Target, L-rhamnose 1-epimerase from Actinomycetes: MRHFCFQLQVKPGHFAAYRAAHAAVWPDMLKALQETGWHNYSIFMREDGLLIGYFEAEDLQANLDGMAATEVNARWQASMADHFVDLDVPVDQAFQYLDEVFNLDDQLGQS

Starting binder, a nanobody: EVQLVESGGGLVKPGGSLRLSCAASGFTISSAYMAWFRQAPGKEREFVSAITWSGKTLYARSVKGRFTISRDNAKNSLYLQMNSLRAEDTAVYYCAAFIPPEGGDGGEWPSYWGQGTLVTVSS

Predicted structure:
Amino acid sequence: MRHFCFQLQVKPGHFAAYRAAHAAVWPDMLKALQETGWHNYSIFMREDGLLIGYFEAEDLQANLDGMAATEVNARWQASMADHFVDLDVPVDQAFQYLDEVFNLDDQLGQS
Amino acid sequence: EVQLVESGGGLVKPGGSLRLSCAASGFTISSAYMAWFRQAPGKEREFVSAITWSGKTLYARSVKGRFTISRDNAKNSLYLQMNSLRAEDTAVYYCAAFIPPEGGDGGEWPSYWGQGTLVTVSS
């Protein structure tokens, strides 16, 4: 299973709204993520609104395609659209992915 | 009752242009996230473009630079100007509205969809 890490920046003044929306994500959205292959998915927020997201997946593009086909993701993306700086694509297409430079289990020969 | 009615679809040659319209009733479009989706034969429905209530515009990467979304609040209408059309743009195009729930208690945003208008890009 591959590891993915991304970053995004939340608008000043939107931090509380972002936290509130993610404290109790819609049940159908949680189900869609589970069914489309997102594992160990966490989002961390720095005090200045920088987000770091981490998840594991077998095939990121298949995950994204699966989510894009759901009606709940269309509603979720609409609800998130105004929380982020400088976006001109849907939020889930704007993730800035980071390179993995270290994984302990890979170096121990455990996958 | 919320209603969305699309128009402006048709047959066009590659490289051509079309302008889609969506007439909205039962709500004020400036209070909603308004979007266009499309569904090609045998494929899942996909996002094309959106305009938020604050006026921010979003585009799928496959259409950015070729399509332009706009709205006319006085006419309560949404538009999609499609330029440089390609065969892969052939689809039924749907107007959609996503309206924030009142009260703000973490409720889900309801979605409303039109019946669709067919765009065929073919020589």

The target site combines a helical stretch, including E71, R75, A78 and D82 at its end, with nearby W26 and the loop from L87 to P90. The binder meets it with all three CDR loops and part of its framework. Numbering is sequential along each chain, with no antibody scheme. All structures and binding outcomes here are computed, and none has been measured. Each round makes swaps in the binder, starting from the best design so far, called the reference.

Problem: In CDR3, S111 hydrogen-bonds to target E71 and rests against R75. Would S111D be predicted to bind better or worse than the reference?

Solution: Far worse. The variant has no reliable modelled placement. An acid beside target E71 probably brings repulsion where serine offers a hydrogen bond.

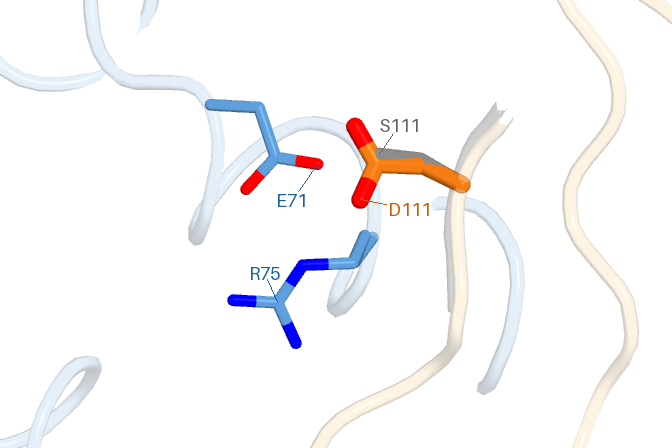
S111D overlaid on the reference pose, with the old side chain gray, the new one orange, and target E71 and R75 blue. Here and below, any dashes link polar atoms that lie close in one sampled model; only those that persist from model to model count as bonds in the text.

Problem: S111K puts a positive charge in place of the same serine by target E71 and R75. Does it disrupt predicted association?

Solution: Yes, severely, and no dependable pose emerges. Since both charges fare badly, size or the lost hydroxyl may matter more than charge.

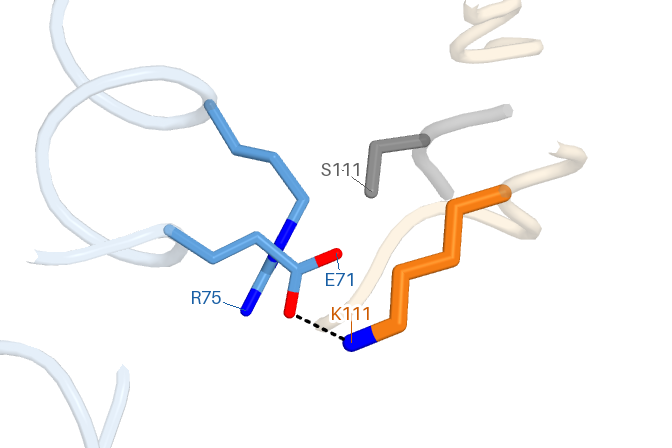
S111K with target E71 and R75.

Problem: S111N offers a neutral amide to serine's partners, target E71 and R75. Sort its prediction: stronger binder, weaker binder, or no change?

Solution: Weaker, though less drastically than with either charge. Its contacts are uncertain, but the position seems to prefer a small hydroxyl side chain.

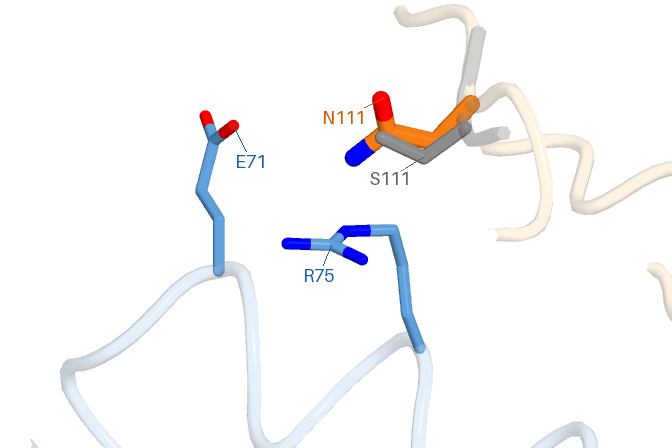
S111N with target E71 and R75.

Problem: CDR3's W109 lies against target W26, A78 and S79, and its backbone hydrogen-bonds to R75. Where does W109Y, paired with S111N, land relative to the reference?

Solution: Far below it in the prediction, with no trustworthy pose. The drop exceeds that of S111N alone, suggesting that tyrosine's smaller ring adds its own cost.

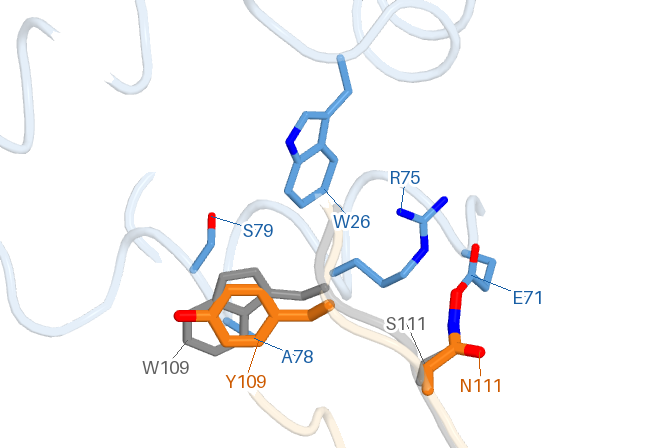
W109Y and S111N with target W26, E71, R75, A78 and S79.

Problem: CDR2's K56 hydrogen-bonds to the target backbone at A81 and F84, near the like-charged K11. CDR3's G106 grazes target W26. Would K56F with G106W be expected to bind better or worse?

Solution: Far worse, and the binder cannot be placed reliably. Lost hydrogen bonds or added bulk could be responsible, but neither swap is tested alone.

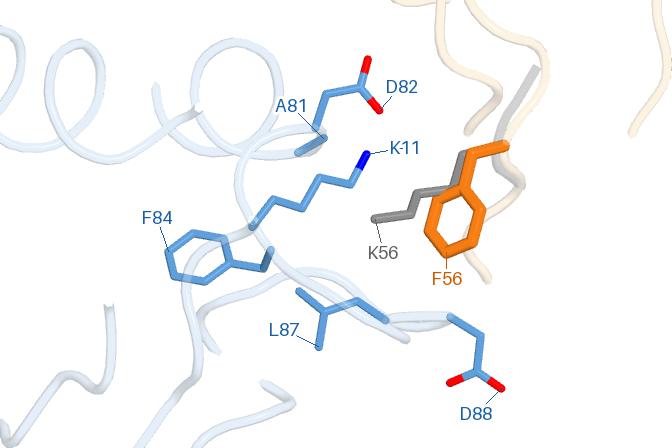
K56F overlaid on the reference pose, with target K11, A81, F84 and L87.

Problem: CDR2's T57 only brushes target L87 and D88. Does T57P disrupt predicted association?

Solution: No, it promotes it, and T57P joins the reference. Proline just skims target D88. Elsewhere, binder W53 gains contact with target D82, while binder W109 loses its backbone bond to target R75. Proline restricts backbone motion, so it may help by shaping CDR2.

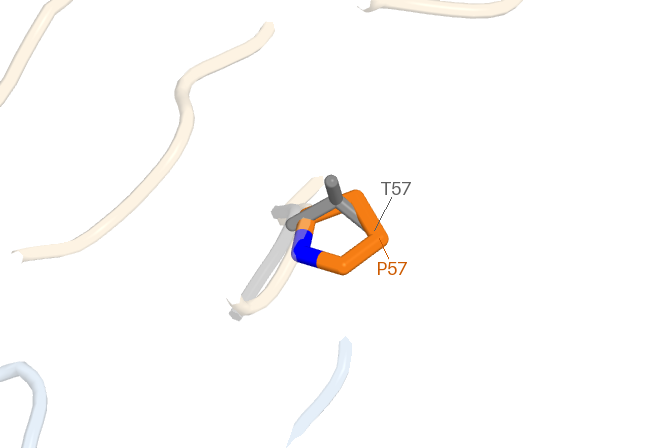
T57P, with no target residue close enough to draw.

Problem: CDR2's S54 hydrogen-bonds to target D82 through both backbone and side chain. Is S54P predicted to give a stronger binder, a weaker one, or no change?

Solution: A much weaker one. Proline hardly reaches target D82, which also loses its bond from binder T52 and its contact with binder W53. The likely cause is that proline has neither a backbone NH nor a hydroxyl to offer the carboxylate.

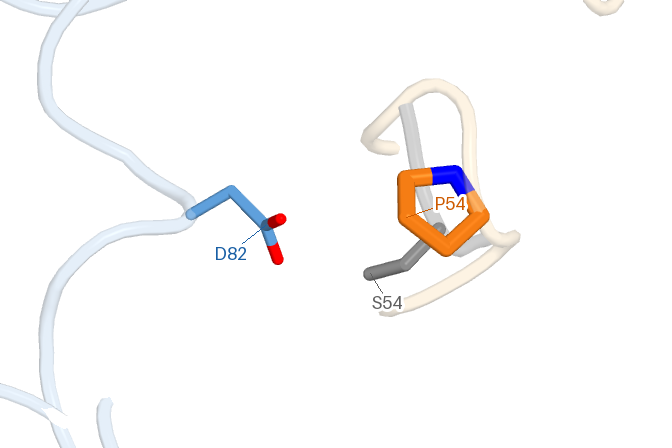
S54P with target D82.

Problem: CDR3's E108 forms a salt bridge with target R75 but sits near the target's acidic D28. Where does E108W land against the reference?

Solution: Far below it in the prediction, without a settled pose. Losing the salt bridge and adding a bulky ring probably outweigh any relief from repulsion.

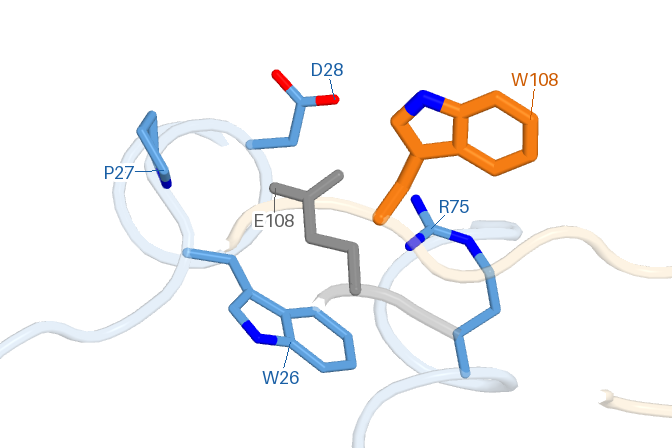
E108W overlaid on the reference pose, with target W26, P27, D28 and R75.

Problem: Binder S54 bonds to target D82, and binder W109 covers target W26, A78 and S79. Would S54K with W109N bind better or worse in the model?

Solution: Far worse, leaving the contacts unresolved. The pair plausibly disturbs both a polar anchor and a hydrophobic one, though their shares cannot be separated.

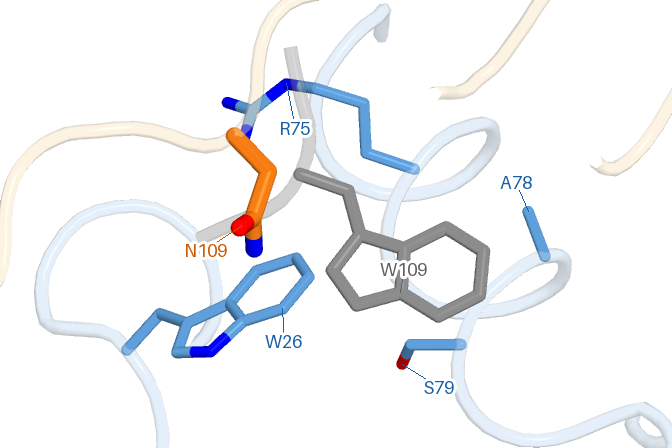
W109N overlaid on the reference pose, with target W26, R75, A78 and S79.

Problem: W109E alone replaces that ring against target W26, A78 and S79 with an acid. Does it disrupt modelled association?

Solution: Yes, heavily, and no convincing complex is predicted. This patch probably wants a broad nonpolar surface, whereas a carboxylate is costly to bury.

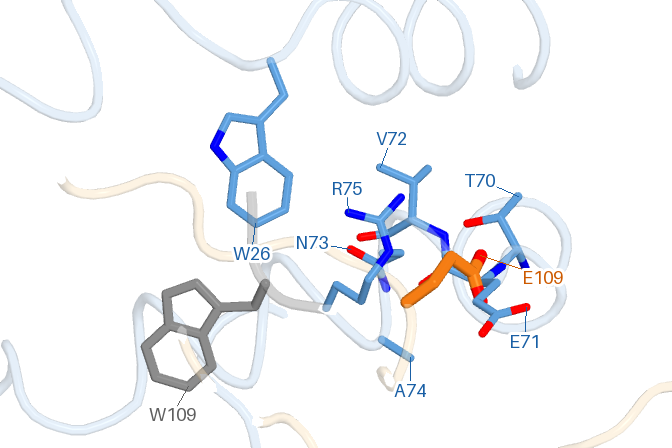
W109E overlaid on the reference pose, with target W26 and T70 through R75.

Problem: CDR3's F98 sits on target A74, R75 and A78, next to the patch under binder W109. Sort the prediction for F98R with W109L: stronger, weaker, or no change?

Solution: Much weaker, with the placement uncertain. Taking two aromatic rings off the target helix likely costs packing, but neither swap can be singled out.

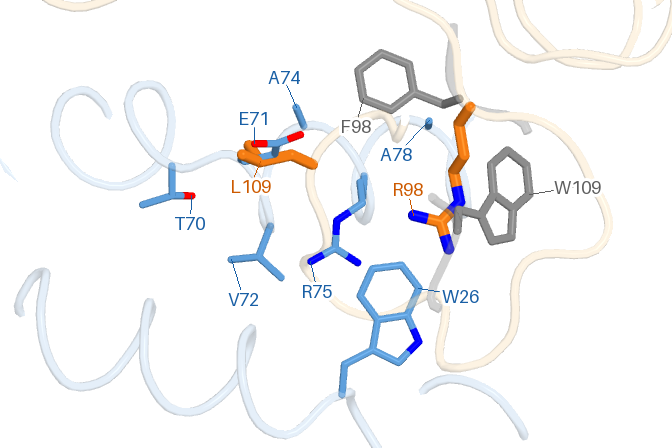
F98R and W109L overlaid on the reference pose, with target W26, A74, R75 and A78.

Problem: CDR1's I29 has no steady target contact. Binder K56 now leans on target L87 and hydrogen-bonds to its backbone. Where does I29V with K56N land?

Solution: Above the reference in the prediction, so both swaps carry forward. Asparagine keeps the backbone bond, and binder L58 gains packing against target L87. A shorter, neutral donor may fit this loop better, although I29V could also contribute.

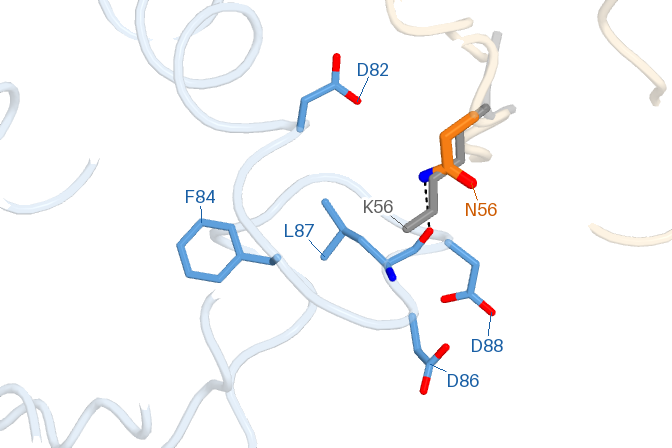
K56N with target D82, F84, D86, L87 and D88.

Problem: Binder E108 touches target W26 and pairs with R75, still close to D28. Would E108M be predicted to bind better or worse?

Solution: Worse. Methionine keeps the contact with target W26 but cannot form the salt bridge. Together with E108W, this suggests that the charge pair is worth having despite the neighboring acid.

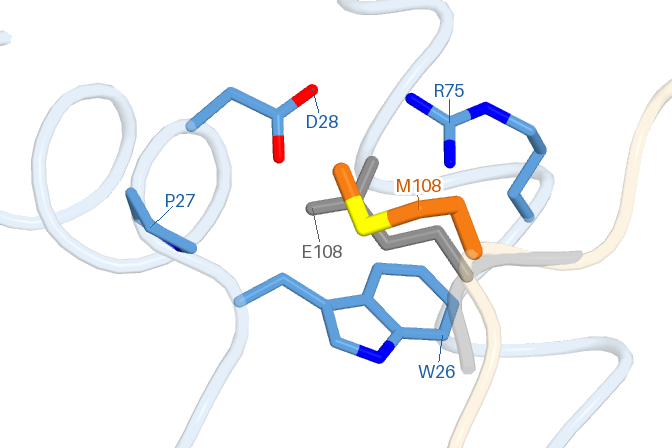
E108M with target W26, P27, D28 and R75.

Problem: CDR2's L58 nestles against target L87, D88 and V89. Does L58F disrupt computed association?

Solution: Yes, greatly. Phenylalanine keeps those contacts and adds target A81, but binder S54 loses its backbone bond to target D82. The larger ring may push CDR2 out of position, so extra contact need not mean a better fit.

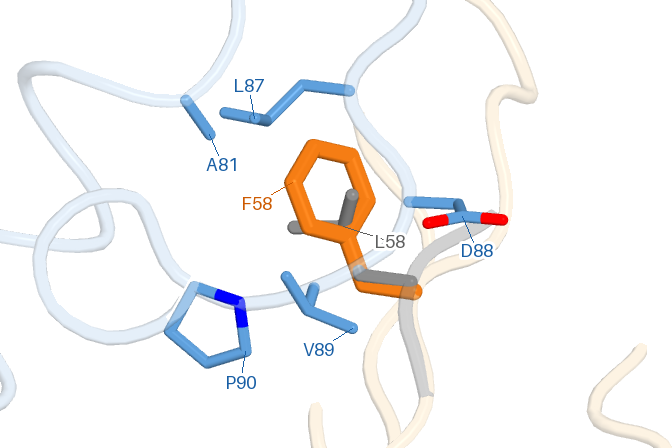
L58F with target A81, L87, D88, V89 and P90.

Problem: Binder Y59 bonds backbone to backbone with target D88, and binder F98 contacts target A74, R75 and A78. Is Y59F with F98L predicted to be stronger, weaker, or unchanged?

Solution: Much weaker. F59 retains the backbone bond. L98 trades target A74 for S79, and binder W109 loses target A78. Disturbed packing on the helix is a plausible cause, but a cost from Y59F cannot be excluded.

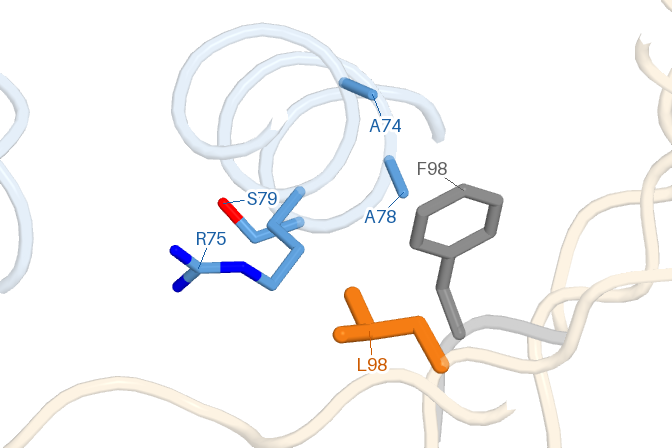
F98L with target A74, R75, A78 and S79.

Problem: CDR2's W53 rests against target D82. Where does W53L land relative to the reference?

Solution: Above it in the prediction, and the swap is kept. L53 hydrogen-bonds to target D82 through its backbone. The smaller side chain may let the loop settle around the carboxylate.

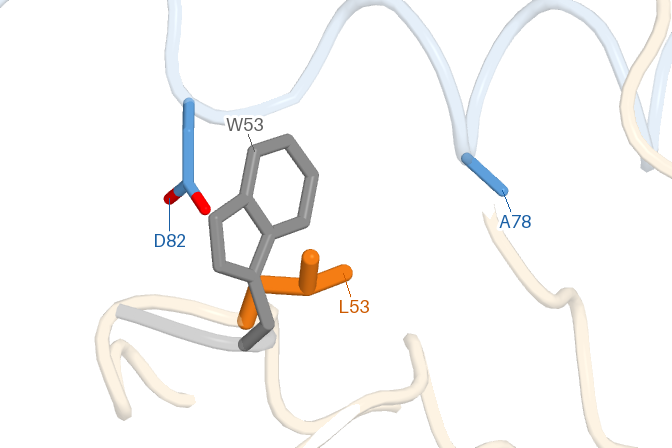
W53L with target A78 and D82.

Problem: Binder W109 covers target W26, A78 and S79 and again has its backbone bond to R75. Binder S111 bonds to target E71 and touches R75. Does W109Y with S111D disrupt predicted association?

Solution: Yes, severely. Tyrosine keeps target A78 and S79 but loses W26 and the bond to R75. Aspartate gains a salt bridge with target R75, yet exchanges the E71 hydrogen bond for a close like charge. These costs apparently outweigh both the bridge and new packing of binder K64 against target D88.

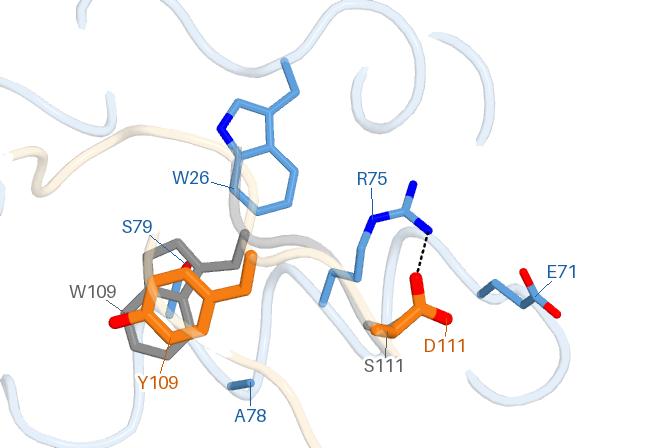
W109Y and S111D with target W26, E71, R75, A78 and S79.

Problem: CDR1's Y33 lies over target A78 and A81, while binder S54 holds target D82. Would Y33W with S54N be expected to bind better or worse?

Solution: Far worse, with no reliable pose to inspect. Both side chains grow, so either might crowd the end of the helix.

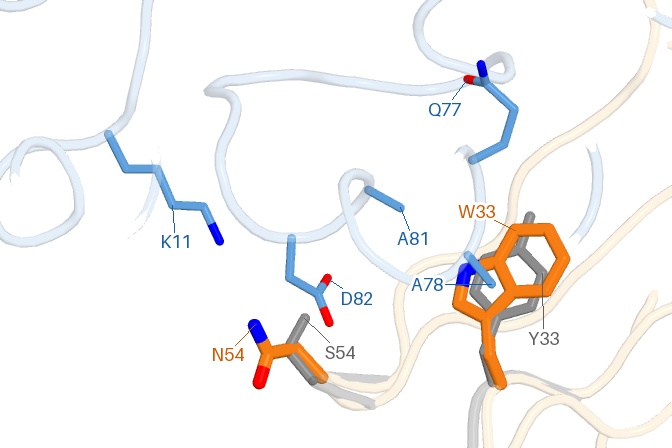
Y33W and S54N with target K11, Q77, A78, A81 and D82.

The best design carries I29V, W53L, K56N and T57P. Its modelled interface is confident, and it is predicted to bind far better than the start.

Final sequence: EVQLVESGGGLVKPGGSLRLSCAASGFTVSSAYMAWFRQAPGKEREFVSAITLSGNPLYARSVKGRFTISRDNAKNSLYLQMNSLRAEDTAVYYCAAFIPPEGGDGGEWPSYWGQGTLVTVSS

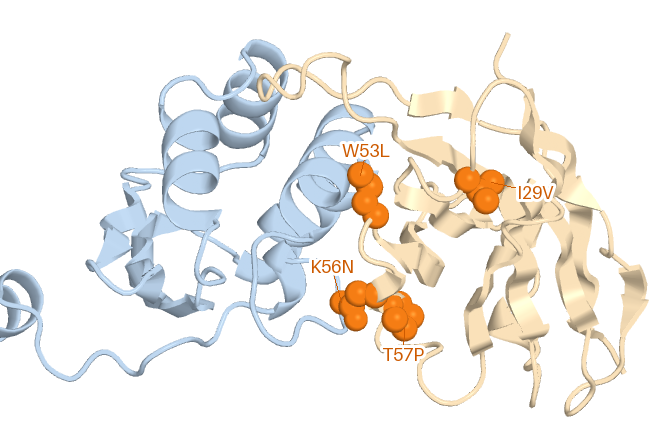
The final complex, with the target pale blue, the binder pale orange, and side chains that differ from the start as orange spheres.

On the target helix, the predictions favor aromatic cover from binder Y33, F98 and W109, with the clearest evidence for the tryptophan, which also reaches target W26. Beside these rings they favor an acid at binder position 108 for target R75, and a small serine at 111 for target E71.

Target D82 is best served in the models by hydrogen bonds from binder T52, S54 and the backbone of L53. Along the target's L87 to V89 loop, the favored binder has asparagine at 56, proline at 57 and leucine at 58, with a backbone bond from Y59. Framework residues F37, E44, F47, R61 and K64 complete the interface, though no round varies them.

The predictions argue against charge or extra size at binder position 111, smaller replacements for W109, removing the acid at 108, a phenyl ring at 58, and swaps that cost CDR2 its hydrogen bonds to target D82.